# A minibinder for an archaeal thiol-specific antioxidant protein

The surface this binder covers is a largely helical patch of phenylalanine, methionine, leucine and isoleucine side chains, bordered by charged residues. It belongs to an archaeal protein of the alkyl hydroperoxide reductase/thiol specific antioxidant/Mal allergen family.

Target sequence: MAQISASLIGQRFPAIKGRSLAGDEVTFPDDLSGKVTLVVVAMERSAQPRVDSWISPFRDAFAGLDGYAWYEVPVIDRKIGFFLSGMIDAGMRAGIPPAVHGSVVTVYGNTRGIMNALGIADHSTASAFLLDQEGVVRLRGEGYGGEEAIREMVAAARRLAGE

Starting binder, 80 residues: MNIEKLIEILEKGLEENNESAGKEFNKAWATDKEMSKKTRKKIFEKLLKAAEKAYEEYGEDLDFRIIIKALLKVLKKAAA

Every structure and binding outcome here is computed, with nothing measured. Mutations are always in the binder, and each mutant is built from and compared with the baseline, the best design so far.

## Helix 2 and the target's phenylalanines

Do Leu10 to Val, Gly22 to Trp, Leu48 to Ile and Phe64 to Tyr make a better or a worse binder? A far worse one, by prediction. In the baseline, binder Leu10 and Phe64 rest against target Phe83, binder Gly22 grazes it, and binder Leu48 meets target Arg45 and Ile88. The mutant cannot be placed reliably, so there are no new contacts to explain the loss.

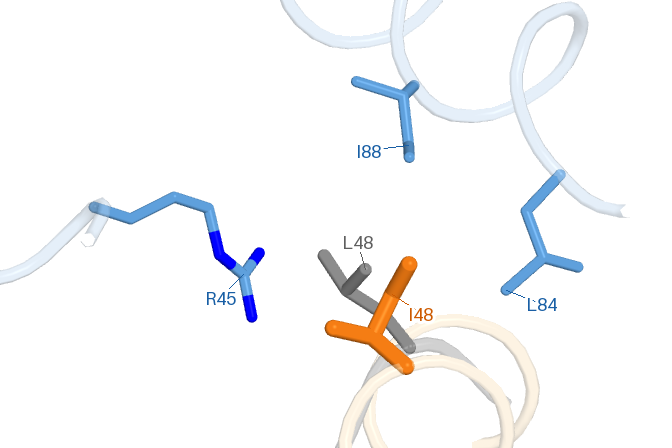
Leu48 to Ile is shown with the old side chain gray, the new one orange, and target Arg45, Leu84 and Ile88 blue. In every panel, a dashed line is a polar contact in that particular model; some don't hold up in repeat predictions, and the text doesn't count them.

Should Leu10 to Val, Phe25 to Met, Asn26 to Lys and Leu47 to Lys go into affinity maturation? No; they are predicted to undermine binding severely. Binder Phe25 and Leu47 normally cover target Met87, while binder Asn26 hydrogen-bonds to the target backbone. Lysines may be costly beside this nonpolar patch, but no dependable complex emerges to confirm that.

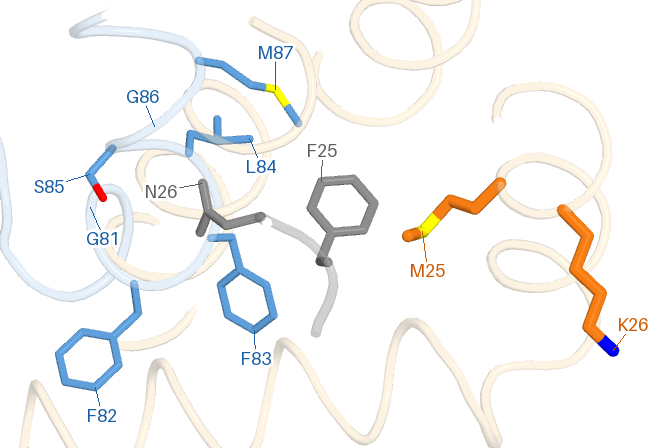
Asn26 to Lys and Phe25 to Met are laid onto the baseline pose near target Phe82, Phe83, Gly86 and Met87.

Would the Gly22 to Leu mutant bind less well than the baseline? No, it is predicted to bind better. Glycine only brushes target Phe82 and Phe83, whereas leucine packs against Phe83. The pose shifts, bringing binder Phe25 and Asn26 onto target Leu84, although Asn26 loses its hydrogen bonds to target Phe82 and Gly86, and binder Leu10 leaves Phe83. Leucine probably helps by burying the aromatic ring and perhaps by steadying the helix. This mutant becomes the baseline.

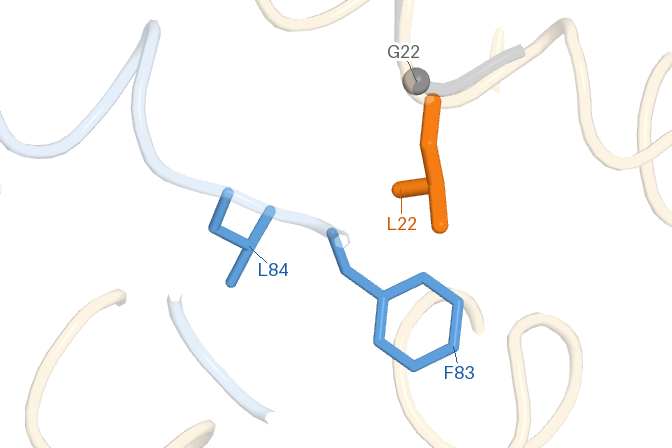
Gly22 to Leu appears beside target Phe83 and Leu84, with the old binder laid onto the new pose.

After Ala30 to Leu, how well does the binder bind? Less well than before, according to the prediction. Alanine scarcely reaches target Ala90, while leucine lies against it, and binder Glu19 gains contact with target Phe83. These added contacts do not explain the decline.

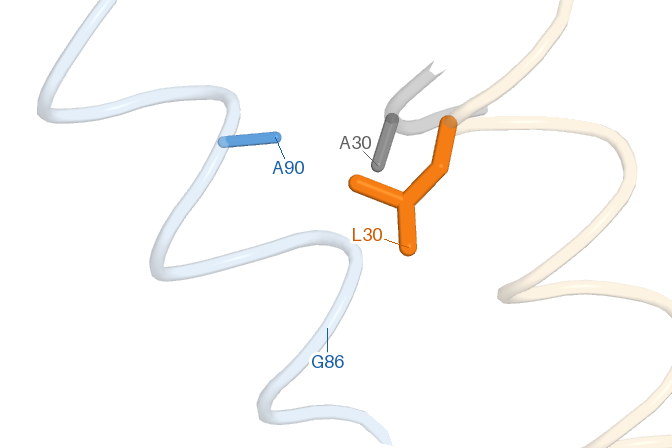
Ala30 to Leu is shown near target Gly86 and Ala90.

## Helix 3 and its neighbours

What impact do Phe44 to Met, Glu52 to Asp, Leu62 to His and Phe64 to Met have on binding strength? Predicted strength falls sharply. In helix 3, methionine at 44 keeps target Met87 and Gly91 but loses Ile88 and Met92. Binder loop residue 62 releases target Lys79, and binder Glu45 loses its salt bridge to target Arg45. A new bridge from binder Asp52 to target Arg78 apparently cannot compensate.

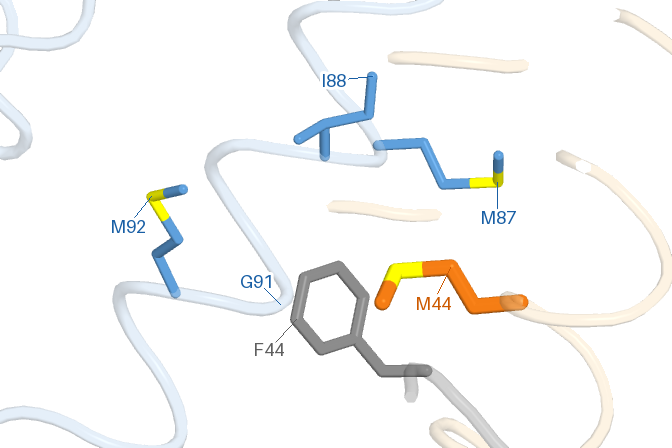
Phe44 to Met is shown with target Met87, Ile88, Gly91 and Met92.

How do Glu19 to Pro, Ala30 to Leu, Leu48 to Met and Glu56 to His affect complex formation? It is predicted to be favoured. Binder position 56, previously without a steady partner, now meets target Glu44 and His123; removing a negative charge near that glutamate may help. Binder Pro19 settles on target Phe83, Leu30 meets target Gly86, and Met48 keeps leucine's partners. All four enter the baseline, including the Leu30 that was unfavourable alone, and none can be credited separately.

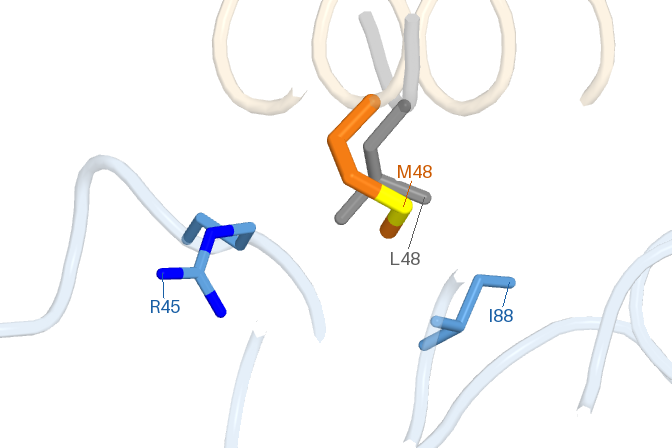
Leu48 to Met is shown beside target Arg45 and Ile88.

Do Asn26 to Ala, Lys41 to Gln, Lys49 to Asp and Tyr58 to Glu make a better or a worse binder? A better one, as modelled. Neither lysine had a lasting contact. Now binder Gln41 hydrogen-bonds to the backbone of target Gly91 and touches Ala94, while binder Asp49 forms a salt bridge with target Arg45. These gains plausibly outweigh the lost bond from binder position 26 to the backbone of target Met87. Binder position 58 stays out of contact. All four are carried forward.

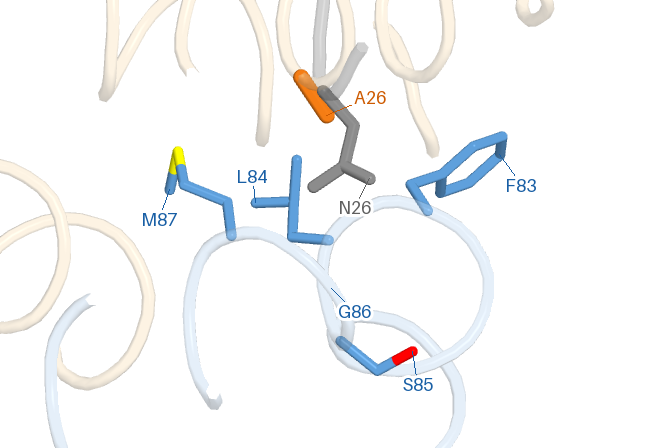
Asn26 to Ala is shown along target residues Phe83 through Met87.

## The nonpolar ridge and its edges

Should Leu22 to Phe, Gln41 to Leu, Phe44 to Glu and Glu52 to Met go into affinity maturation? No; predicted binding is much weaker, and no reliable pose is found. Binder Phe44 had covered target Met87, Ile88 and Gly91, where a carboxylate would probably be costly to bury. Leucine and methionine also cannot reproduce the hydrogen bonds from binder Gln41 and Glu52 to the target backbone.

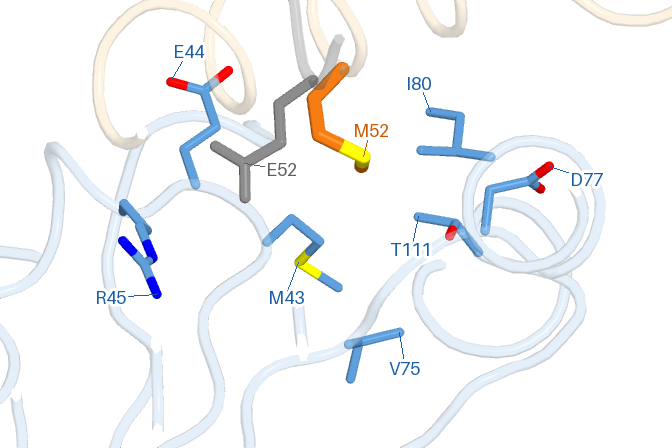
Glu52 to Met is shown with target residues including Glu44, Arg45, Asp77 and Ile80.

Would a mutant with Pro19 to Glu, Leu22 to Phe, Gln41 to Glu and Ala51 to Met bind less well than the baseline? Yes, far less well in the prediction. Binder Phe22 and Met51 each add contact with target Leu84, but position 41 loses its bond to target Gly91, and binder Lys23 leaves target Phe82 and Phe83. The larger side chains may disturb the fit, and charged glutamate cannot donate a hydrogen bond as glutamine can.

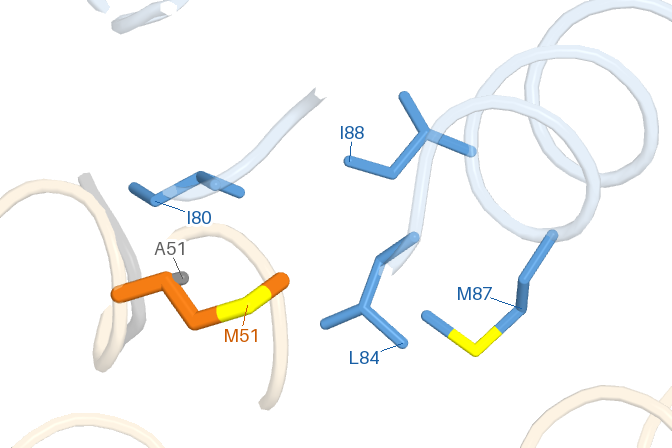
Ala51 to Met is shown among target Ile80, Leu84, Met87 and Ile88.

After Leu22 to Met, Phe44 to Leu, Glu52 to Tyr and Ile67 to Val, how well does the binder bind? It is expected to bind much less well. Binder Met22 and Val67 touch target Phe83, but Leu44 retains only target Met87. Binder Tyr52 trades target Glu44 and the Arg45 backbone for Ile80, and binder Gln41 loses its hold. Being nonpolar may not be enough at position 44, where the ring reaches farther.

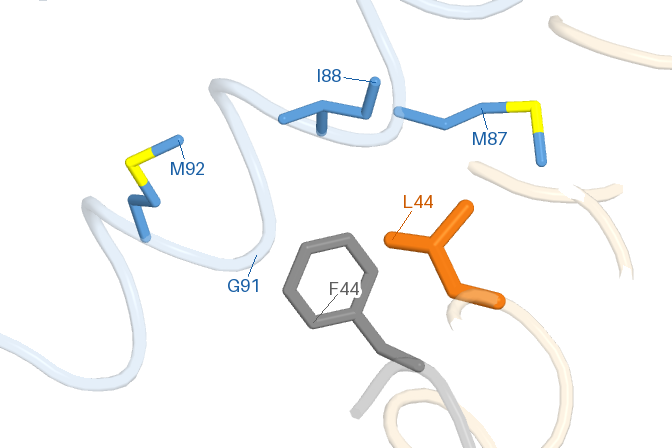
Phe44 to Leu is shown with target Met87, Ile88, Gly91 and Met92.

What impact do Leu22 to Ala, Ala51 to Ser, Ile67 to Ala and Leu71 to Phe have on binding strength? Computed strength drops steeply. Binder Ala22 still touches target Phe83, and Ser51 still touches target Ile80. In helix 4, binder Phe71 gains target Leu84, but binder Phe25 loses it, and Pro19 leaves target Phe83. Shrinking residues 22 and 67 may loosen the cover over this ridge.

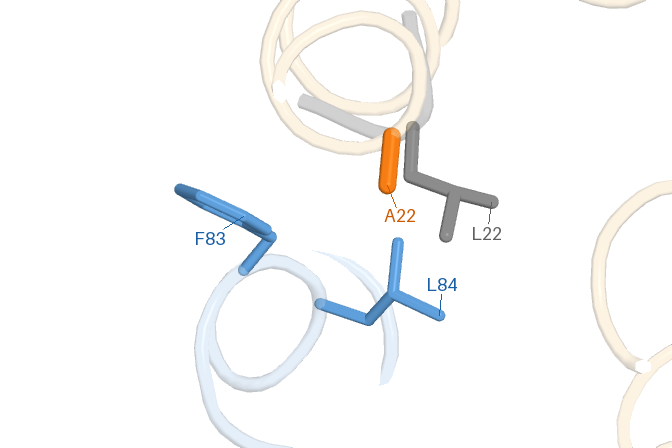
Leu22 to Ala is shown beside target Phe83 and Leu84.

## The polar rim and the binder's loop

How do Gln41 to Val, Glu52 to Ser, Tyr55 to His and Leu71 to Glu affect complex formation? It is predicted to be strongly disfavoured. Binder His55 keeps tyrosine's hydrogen bond to target Asp77 but no longer reaches Thr111 or Arg112. Binder Val41 gives up the bond to target Gly91, and Ser52 bonds to the target backbone at Met43 in place of Arg45. Binder Asp49 loses its salt bridge, and Glu71 brings charge near target Leu84. Any of these could contribute.

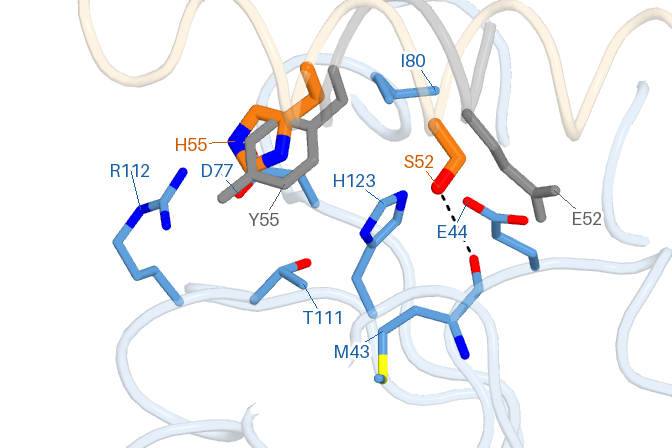
Tyr55 to His and Glu52 to Ser are shown near target Met43, Asp77, Thr111 and Arg112.

Do Glu52 to Arg, Tyr55 to Leu, Asp61 to Ile and Leu62 to Pro make a better or a worse binder? A much worse one, as computed. Binder Arg52 gains a salt bridge to target Glu44 and a hydrogen bond to His123, and binder Ile61 takes over target Lys79 as Pro62 withdraws. However, leucine at 55 cannot make tyrosine's hydrogen bonds to target Asp77 and Arg112, and binder Gln41 disengages. The losses seem to outweigh the new charge pair.

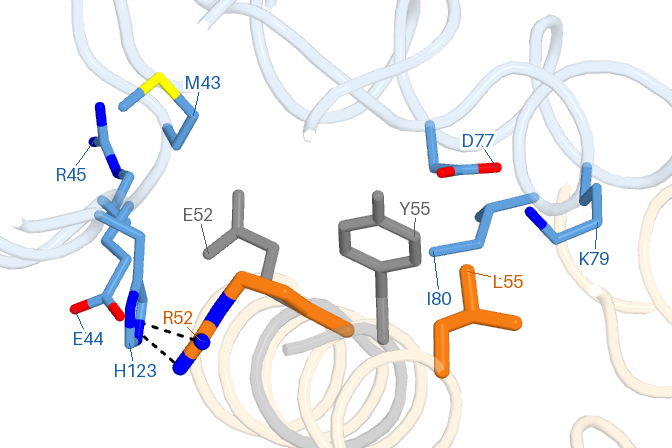
Tyr55 to Leu and Glu52 to Arg are shown near target Glu44, Asp77, Lys79, Ile80 and His123.

Should Leu62 to Phe go into affinity maturation? No; it is predicted to weaken binding. This loop residue keeps target Lys79 and adds Phe83. Elsewhere, binder Phe25 leaves target Leu84, Met48 leaves target Ile76, and Asp49 loses its bridge to target Arg45. Accommodating the ring probably nudges the rest of the interface.

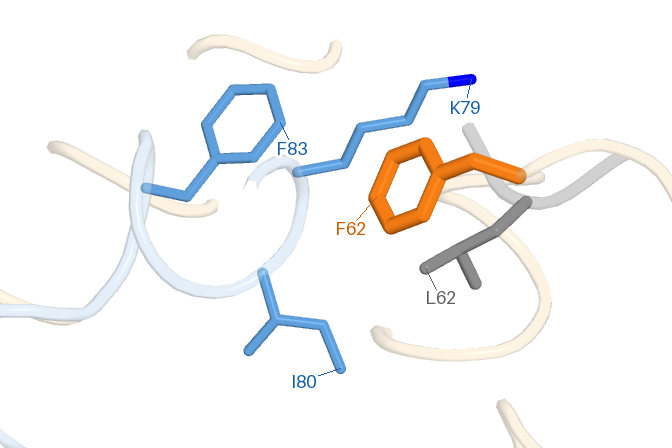
Leu62 to Phe is shown with target Lys79, Ile80 and Phe83.

Would a mutant with Glu45 to Arg, Asp49 to Glu, Tyr55 to His and Leu62 to Ile bind less well than the baseline? Yes, less well, by prediction. Target Arg45 loses its salt bridges to binder positions 45 and 49 and now faces another arginine, which probably repels it. Binder His55 keeps target Asp77 but misses Arg112. New contacts from binder His55 and Ile62 to target Ile80 appear insufficient to compensate.

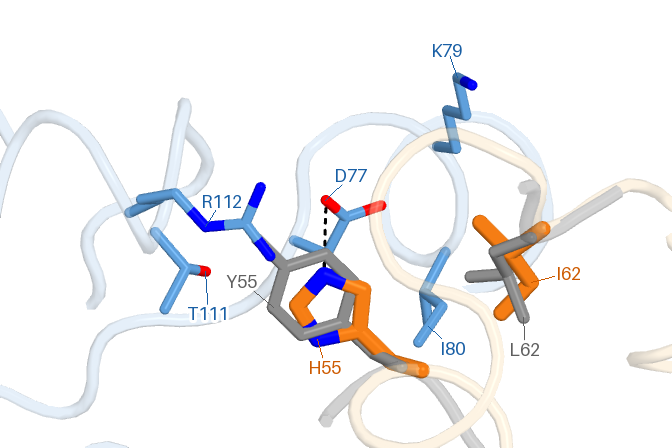
Tyr55 to His and Leu62 to Ile are shown with target Asp77, Lys79, Ile80, Thr111 and Arg112.

After Pro19 to Ala, Phe44 to Val, Glu45 to Asp and Glu52 to Met, how well does the binder bind? Less well than before, as modelled. Binder Ala19 and Asp45 preserve their predecessors' contacts, but Val44 loses target Ile88 and Gly91. Binder Met52 turns from target Glu44 and Arg45 toward Ile76, Asp77 and Ile80. Binder Asp49 takes over bonding to the target Arg45 backbone and loses its salt bridge. Thinner packing and poorer charge pairing are both plausible causes.

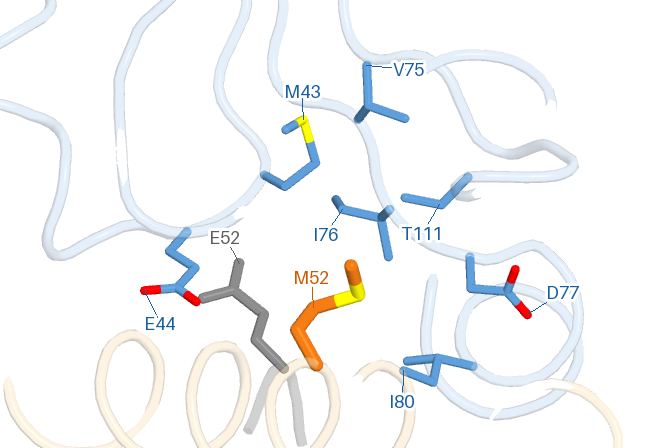
Glu52 to Met is shown near target Glu44, Ile76, Asp77 and Ile80.

What impact do Leu22 to Asn, Met48 to Ile, Asp49 to Lys and His56 to Asp have on binding strength? Predicted strength decreases greatly. Binder position 56 loses target Met43, Glu44, Arg112 and His123, and position 49 loses target Arg45, perhaps because each now shares the charge of a former partner. Binder Ile48 misses target Ile76. Although binder Asn22 bonds to the backbone of target Phe82, its neighbours Pro19 and Lys23 leave target Phe83.

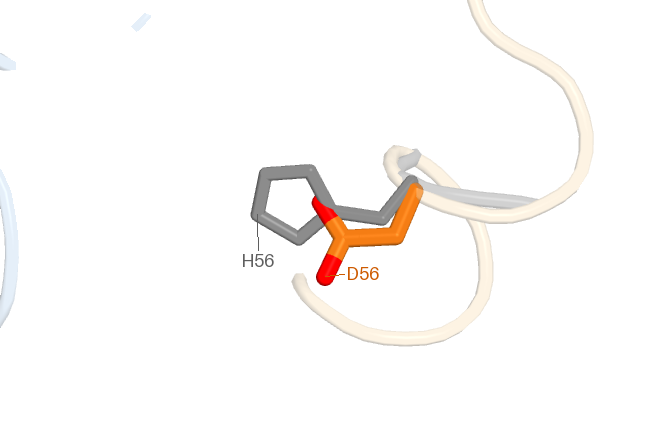
His56 to Asp is shown with the old binder laid onto the new pose and no target residue close enough to draw.

## The interface as a whole

The best design, predicted to bind far better than the start, combines Glu19 to Pro, Gly22 to Leu, Asn26 to Ala, Ala30 to Leu, Lys41 to Gln, Leu48 to Met, Lys49 to Asp, Glu56 to His and Tyr58 to Glu.

Its sequence: MNIEKLIEILEKGLEENNPSALKEFAKAWLTDKEMSKKTRQKIFEKLMDAAEKAYHEEGEDLDFRIIIKALLKVLKKAAA

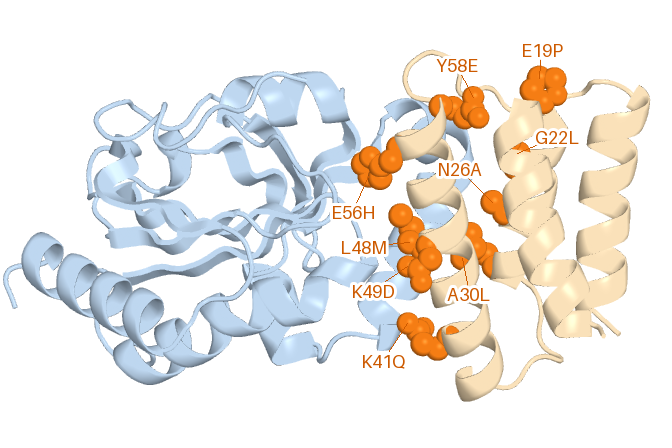
The final complex has the target pale blue, the binder pale orange, and side chains that differ from the start as orange spheres.

The predictions favour a closely fitted nonpolar cover over target Phe83, Leu84, Met87 and Ile88. On the binder, that means leucine at 22, the only gain isolated by a single mutation, and phenylalanine at 44, supported by Pro19, Phe25, Trp29, Met48 and Phe64.

Around the rim, they favour acidic binder residues at 45 and 49 for target Arg45, and side chains that bond to the target backbone: Gln41, Glu52, Tyr55 and His56, with the tyrosine also engaging target Asp77. These preferences, like that for Phe44, are inferred from combined mutations.

The predictions discourage positive charge facing target Arg45, an acid at binder position 56, and smaller side chains at binder positions 44 and 55. They also caution against adding bulk merely to gain contact, since leucine at 30 and phenylalanine at 62 each touch more of the target yet lower predicted binding when introduced alone.